# Tuning a minibinder against a RelE/ParE family toxin

A phenylalanine sits on one strand of our target, offering its flat aromatic ring to whatever docks there. The target is a RelE/ParE family toxin from a type II toxin-antitoxin system in Actinomycetes, and the design is a helical minibinder of 66 residues.

Target sequence: MALSFDPEAAERWKSLCASDKPYERAVRAAVGTVLRRLDQAPELHRVGAIQFGTTPTTWARTVDAGLGADWIVIWTTETEREIRILRIEPTPSL

Starting binder: NEEIEEVMKEIFEFAEKNGIDPVDVIIIIVKAMKHVKKITSPENYPDALIEALREFLEFLKEKYGQ

Folding the sequences together gives this model.
Amino acid sequence: MALSFDPEAAERWKSLCASDKPYERAVRAAVGTVLRRLDQAPELHRVGAIQFGTTPTTWARTVDAGLGADWIVIWTTETEREIRILRIEPTPSL
Amino acid sequence: NEEIEEVMKEIFEFAEKNGIDPVDVIIIIVKAMKHVKKITSPENYPDALIEALREFLEFLKEKYGQ
């Protein structure tokens, strides 16, 4: 298994997975696609991601759930094959 | 773009020095990128983004700096 989760990301993901609300089910599906891709092909995590020069290096990808604010998945790598999910958040509107 | 990289480096260095969570900074930067891309033609995007990032850095300095 390539993924580990920081506490905040784990709580958000658990909440999304437990929700019956149609919007949140759409978010779960879209975020789930990103998470599955990261888990199945962690060496390709950079494809489609924005890189930030933090210490350690951090990547972000926006996720379109189709009905509102985009969401963002933010991660870093422990190794080339081990990804730590830092946050799963809605992006606020202006 | 070299200036965009320099401004981002300044923002993250300021955040580290002042105990600001870099993940929170990333969320704001991505929001700014999306906003600028939505309202700005592609030819003007780098300059508009630089302006937005410098405004964000000045905001951080005003809020946390002396």
């Amino acid at each position: 298994m390539a993924l580990s989760f920081d506490p905040e990301a784990a709580e958000r993901w658990k909440s999304l997975c437990a929700s019956d609300k149609p919007y949140e089910r759409a978010v779960r599906a879209a975020v789930g696609t990103v998470l599955r891709r990261l888990d199945q092909a962690p060496e390709l995590h950079r494809v489609g991601a924005i890189q930030f020069g933090t210490t350690p290096t951090t990547w972000a990808r926006t996720v379109d759930a189709g009905l509102g604010a985009d969401w963002i998945v933010i991660w870093t790598t422990e190794t080339e094959r081990e990804i730590r999910i830092l946050r799963i958040e809605p992006t606020p509107s202006l | 773009n070299e200036e965009i990289e320099e401004v981002m480096k300044e923002i993250f260095e300021f955040a580290e020095k002042n105990g600001i969570d870099p993940v929170d900074v990333i969320i704001i930067i991505v929001k700014a990128m999306k906003h600028v891309k939505k309202i700005t033609s592609p030819e003007n995007y780098p300059d508009a983004l630089i302006e937005a990032l410098r405004e964000f850095l000045e905001f951080l300095k005003e809020k946390y700096g002396q």

All the structures and binding effects here come from computation, not from measurement.

That phenylalanine is the target's F52, and the binder's F12, I26, I29 and V30 gather around it. The binder's second helix supplies most of the interface. Near its start, D21 and D24 form salt bridges with the target's R87, and farther along, K34 pairs with the target's D70. Each round mutates the best design so far, called the parent.

1. The binder's D24, early in helix 2, forms a salt bridge with the target's R87. Does D24P show enhanced predicted affinity over the parent? No, it is diminished. Proline makes no steady target contact, and the binder's V23 loses the target's I74, although its K31 gains a hydrogen bond to the target backbone at P92. Proline lacks the amide hydrogen that a helix uses, so it may distort this turn. The parent stays.

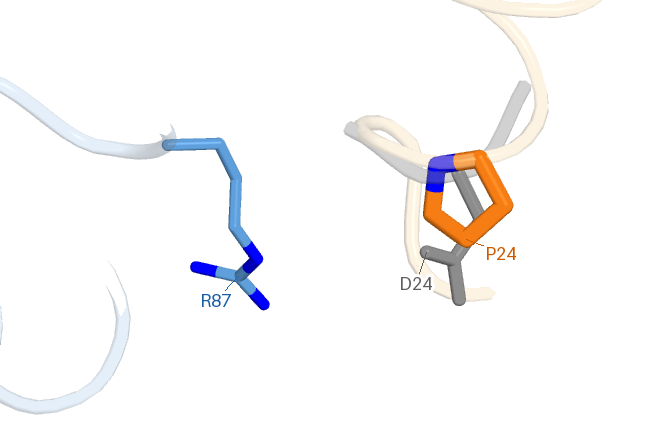
D24P beside the target's R87, with the old side chain in gray, the new one in orange and the target in blue. Each close-up shows one of several predicted models, with close polar atoms joined by dashes; a bond that most other predictions lack is treated as absent in the text.

2. Next come I27M and M33W, both in helix 2. I27 rests on the target's I74, while M33 only grazes its I50. Should this variant bind worse than the parent? Yes, it is predicted to be far worse, and it is dropped. M27 spreads over the target's I72, I74, E89 and P92, and W33 lies against its I50, so the contacts actually broaden. The extra bulk may fit poorly, but this round cannot say which mutation is responsible.

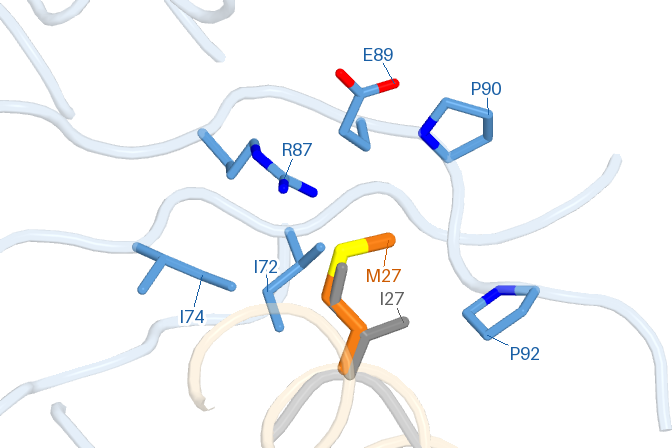
I27M with the target's I72, I74, E89 and P92.

3. The binder's V23 sits against the target's I74, L86 and R87, and its K34 pairs with the target's D70. How do V23L and K34M together change affinity? They are predicted to raise it, and this variant becomes the parent. L23 keeps L86 and R87 but leaves I74, while M34 trades the salt bridge for packing against the target's T62 and D70. The binder's I27 also picks up the target's I72, E89 and P92. Better nonpolar packing may outweigh the lost charge pair, though neither mutation is tested alone here.

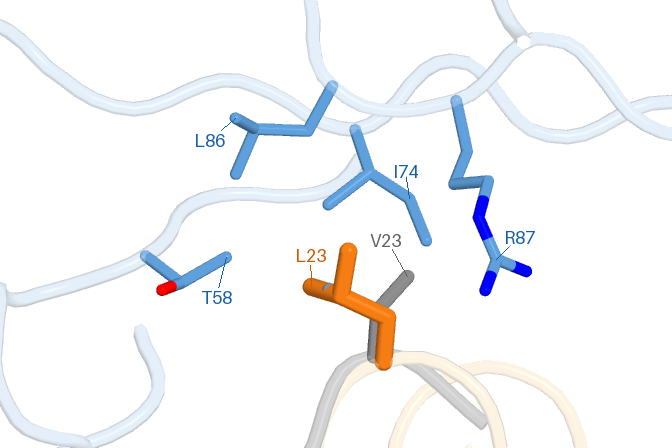
V23L among the target's T58, I74, L86 and R87.

4. F12, in binder helix 1, touches the target's F52 and T54, and M33 now leans on the target's I50. True or false: with F12Y and M33L, the binder is expected to hold less tightly than the parent. True, far less tightly, so neither is kept. Both new residues retain the old partners, which leaves the loss unexplained by contacts. Tyrosine's added hydroxyl or leucine's branching could be at fault.

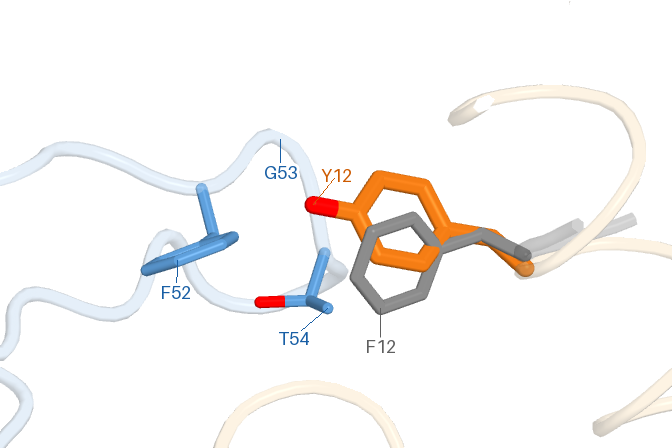
F12Y next to the target's F52, G53 and T54.

5. V30, midway along binder helix 2, nestles among the target's I50, F52 and I72. Is predicted binding lower or higher after V30L? Much lower, so valine stays. Leucine keeps F52 and I72 and reaches the target's A60, but loses I50. The binder's I27 also lets go of the target's I72 and P92, and its K31 loses a hydrogen bond to the P92 backbone. The longer side chain probably props the helix away from the surface.

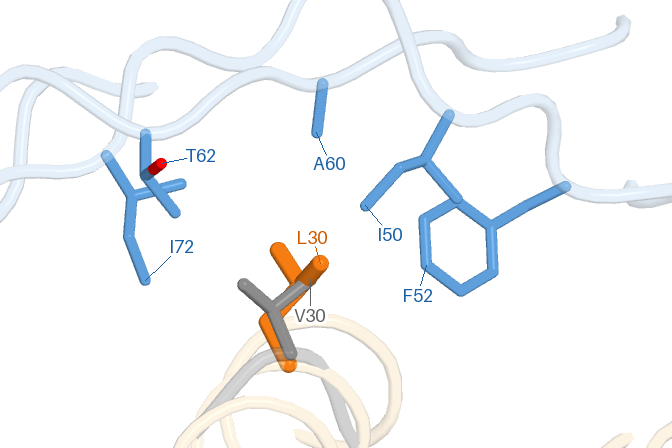
V30L with the target's I50, F52, A60, T62 and I72.

6. M33Y replaces the binder methionine that lies on the target's I50. Is it correct to say that this variant outperforms the parent? Incorrect; it is computed to bind worse and is set aside. Tyrosine still meets I50, so the contacts offer no explanation. A flexible, unbranched chain may simply suit this spot, which would also fit the losses in the pairs containing M33W and M33L.

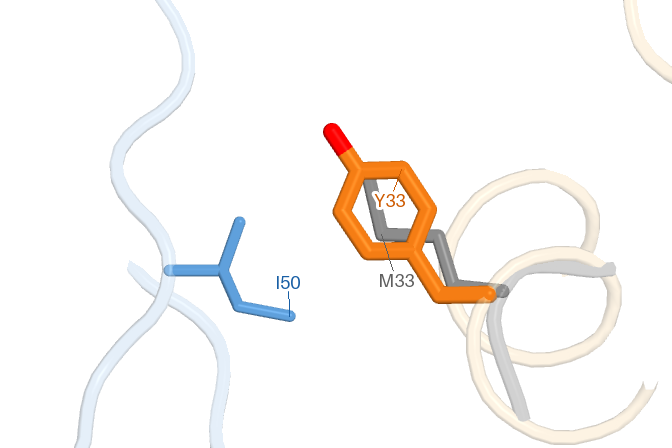
M33Y beside the target's I50.

7. The binder's L23 contacts the target's L86 and R87, and L23V restores the starting residue. Does it show enhanced affinity over the parent? No, the prediction is comparable, and L23 stays. Valine touches the target's I74 and R87, apparently an even trade. Since either residue serves here, K34M probably supplies most of the gain in round 3.

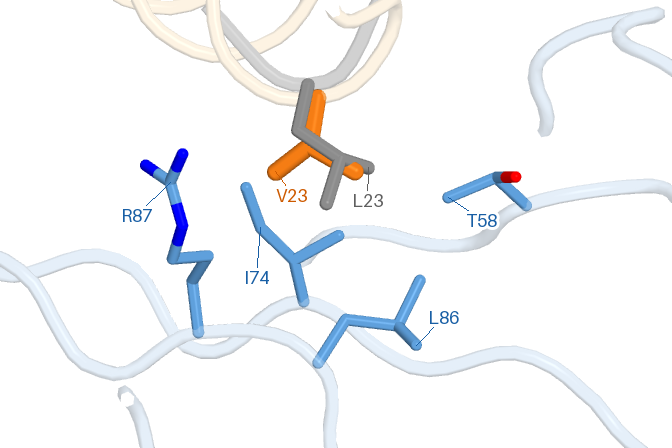
L23V with the target's T58, I74, L86 and R87.

8. M8F changes a helix 1 residue with no lasting target contact, and L23E changes the leucine lying on the target's L86 and R87. Should we expect weaker binding than the parent's? Yes, far weaker in the model, and both are discarded. F8 just brushes the target's F52, while E23 lies against its I74, L86 and R87 without forming a salt bridge. Placing a charge against nonpolar side chains is a plausible cost, though M8F may contribute.

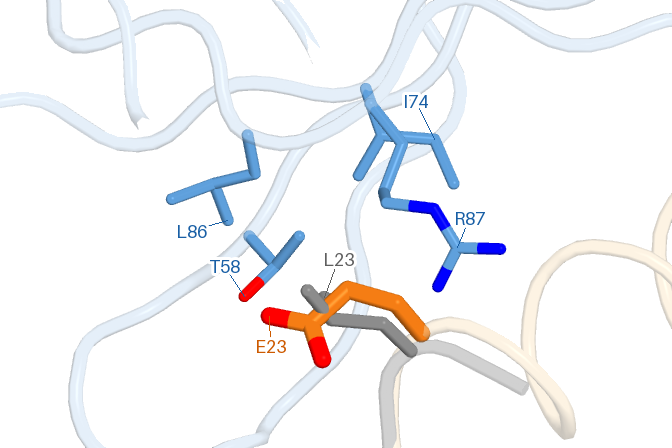
L23E among the target's T58, I74, L86 and R87.

9. The binder's I27 touches the target's I72, I74, E89 and P92. How does I27N change affinity? The prediction is that it lowers it, so the parent stands. Asparagine keeps I72 and P92 and hydrogen bonds to the target's E89 and P90 backbone. However, the binder's K31 loses its hydrogen bond to P92, and its D24 ends up near the like-charged E89. The new bonds may not repay the cost of taking a polar amide out of water.

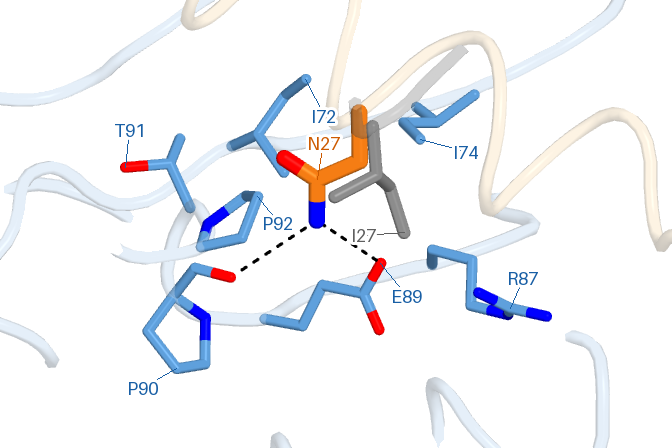
I27N with the target's I72, I74, E89, P90 and P92.

10. A32, in binder helix 2, has no steady partner on the target. True or false: the A32L variant binds less tightly than the parent. False; it is predicted to bind more tightly, and it becomes the new parent. Leucine reaches L94, the last residue of the target sequence. This added hydrophobic contact seems to outweigh the loss of the hydrogen bond from the binder's K31 to the target's P92.

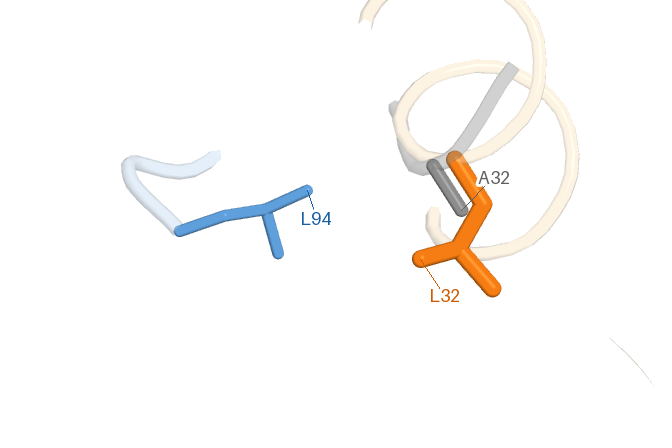
A32L beside the target's L94.

11. D21, in the binder loop before helix 2, forms a salt bridge with the target's R87. Is modelled binding lower or higher after D21E? Lower, and aspartate is retained. Glutamate carries the same charge but hardly meets R87. Its extra methylene probably moves the carboxylate out of position for the salt bridge.

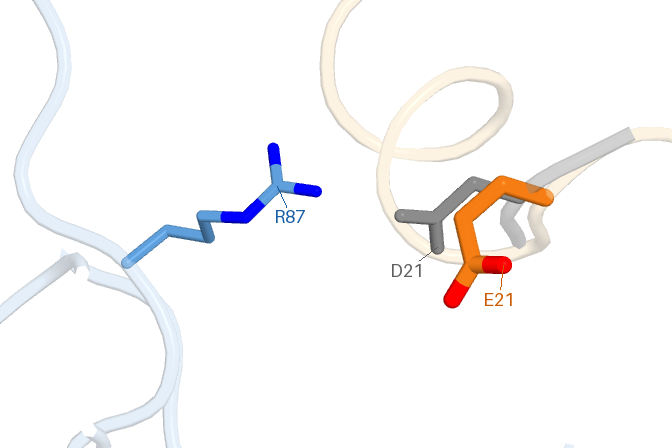
D21E next to the target's R87.

12. D24S and M33K alter the binder's other salt bridge to the target's R87 and its contact with the target's I50. Is it correct to say that the pair outperforms the parent? Incorrect; predicted binding is far worse, and the pair is rejected. S24 has no stable contact, and K33 only skims I50. The missing salt bridge, a charged lysine beside a nonpolar residue, or both could account for it.

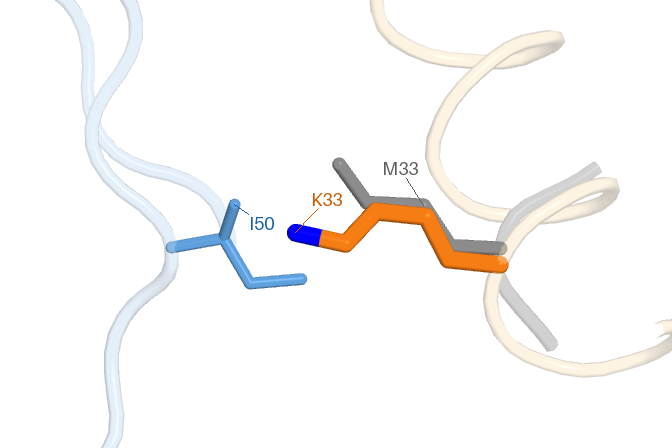
M33K beside the target's I50.

13. I27A trims the binder side chain that spans the target's I72, I74, E89 and P92. Does it show enhanced affinity over the parent? Yes, computed affinity is enhanced, and A27 is carried forward. Alanine touches only P92, while the binder's K31 gains a hydrogen bond to the target's T91. A small nonpolar residue may let the helix settle more comfortably against this target loop, even though it touches less itself.

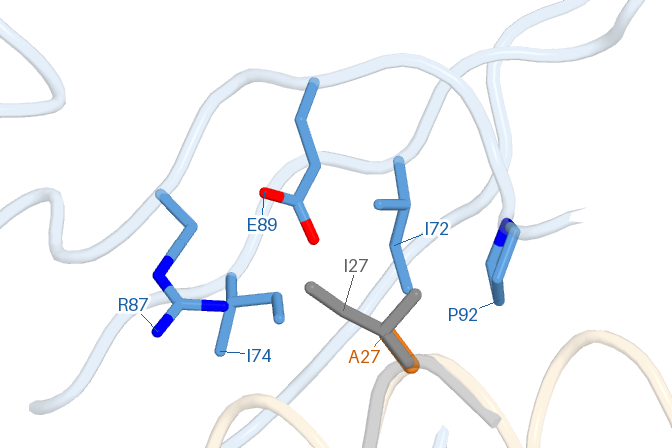
I27A with the target's I72, I74, E89 and P92.

14. The binder's L32 rests on the target's L94. Should L32I bind worse than the parent? No, it is expected to bind about the same, and leucine stays. Isoleucine also reaches L94, which suggests that this contact tolerates either branching pattern in a hydrophobic side chain.

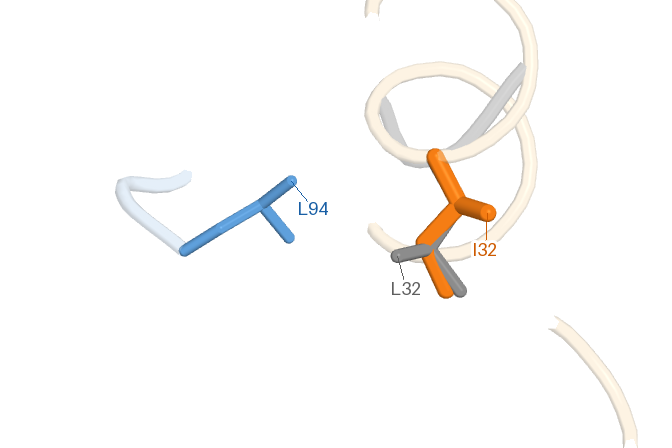
L32I next to the target's L94.

15. E6, in binder helix 1, makes no sustained contact with the target. How does E6R change affinity? It probably leaves it unchanged, according to the prediction, and is not adopted. Arginine finds no partner either, so the charge reversal is likely too far from the interface to matter.

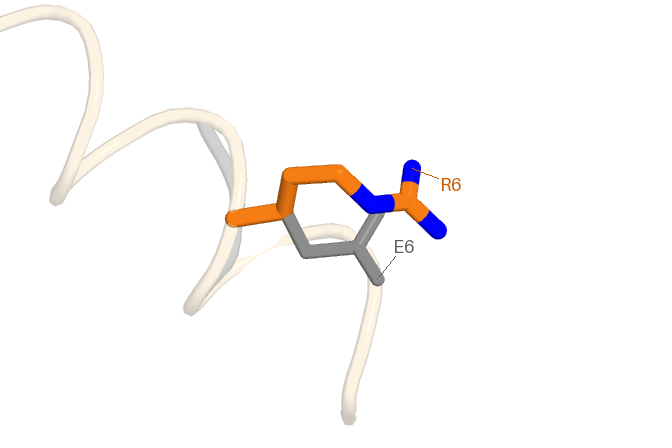
E6R, with no target residue close enough to draw.

16. D24S returns, now with A48T. The binder's D24 pairs with the target's R87, while A48, in helix 3, has no steady target contact. True or false: this variant binds less tightly than the parent. False; predicted binding is roughly equal, and the parent stays. S24 only grazes R87, and T48 finds no partner. This salt bridge therefore looks dispensable, which points toward proline itself in round 1 and M33K in round 12, although those rounds have different parents.

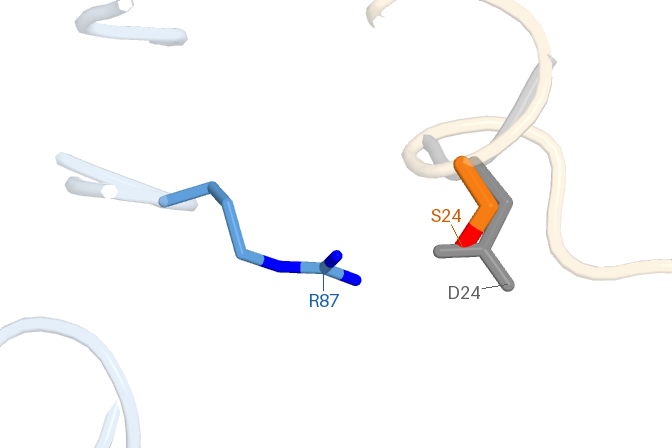
D24S beside the target's R87.

17. I26, in binder helix 2, fits against the target's F52 and T58. Is predicted binding lower or higher after I26L? Far lower, so isoleucine remains. The variant cannot be placed reliably on the target, leaving no new contacts to interpret. Because the two residues are isomers, the likely issue is shape, with isoleucine's branch near the backbone suiting this spot.

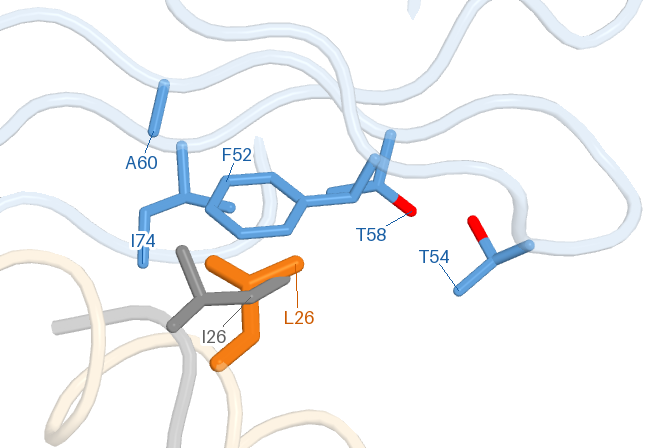
I26L with the target's F52, T54, T58, A60 and I74.

18. P22, at the start of binder helix 2, lightly brushes the target's T54. Is it correct to say that P22S outperforms the parent? Incorrect; the two are on par in modelled binding, and proline is kept. Serine makes the same glancing contact, so this position seems to contribute little to the interface.

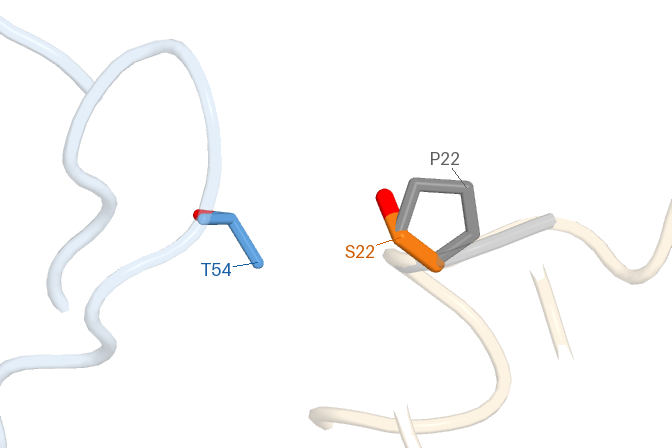
P22S next to the target's T54.

The best design is the one from round 13, carrying V23L, I27A, A32L and K34M. It is predicted to bind far better than the starting design, and its interface is modelled with confidence.

Final binder: NEEIEEVMKEIFEFAEKNGIDPLDVIAIIVKLMMHVKKITSPENYPDALIEALREFLEFLKEKYGQ

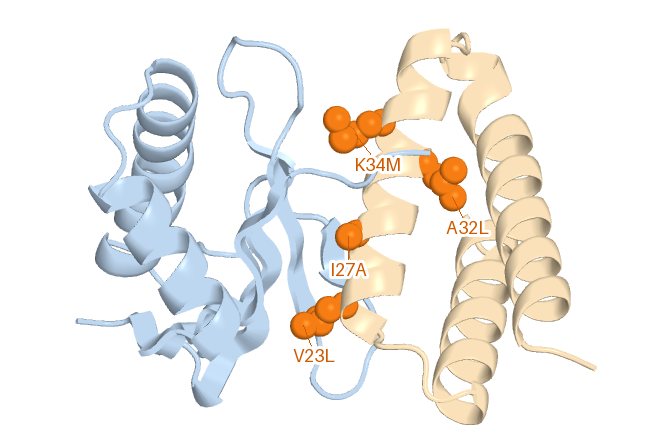
The final complex, with the target in pale blue, the binder in pale orange and the side chains that differ from the start as orange spheres.

So what does this target want? The predictions favor a closely fitted, mostly nonpolar helix face, with the binder's F12, I26, I29 and V30 around the target's F52. Positions 26 and 30 do best with their beta-branched residues, and leucine is very costly at either. Methionine is the best residue tried at 33, against the target's I50, although only tyrosine is compared with it alone. F12 is the cautious choice, since its sole replacement comes in a pair that fares badly.

Around that core, the predictions favor a small alanine at binder position 27, leucine or isoleucine at 32 to reach the target's L94, and leucine or valine at 23. Methionine appears preferable to lysine at 34, by the target's T62 and D70. Of the binder's aspartates facing the target's R87, D21 is worth preserving exactly, while D24 seems able to give way to serine. Positions 6, 22 and 48 tolerate the changes tried. The things to avoid are proline at 24, asparagine at 27 and, less certainly, charged side chains at 23 and 33.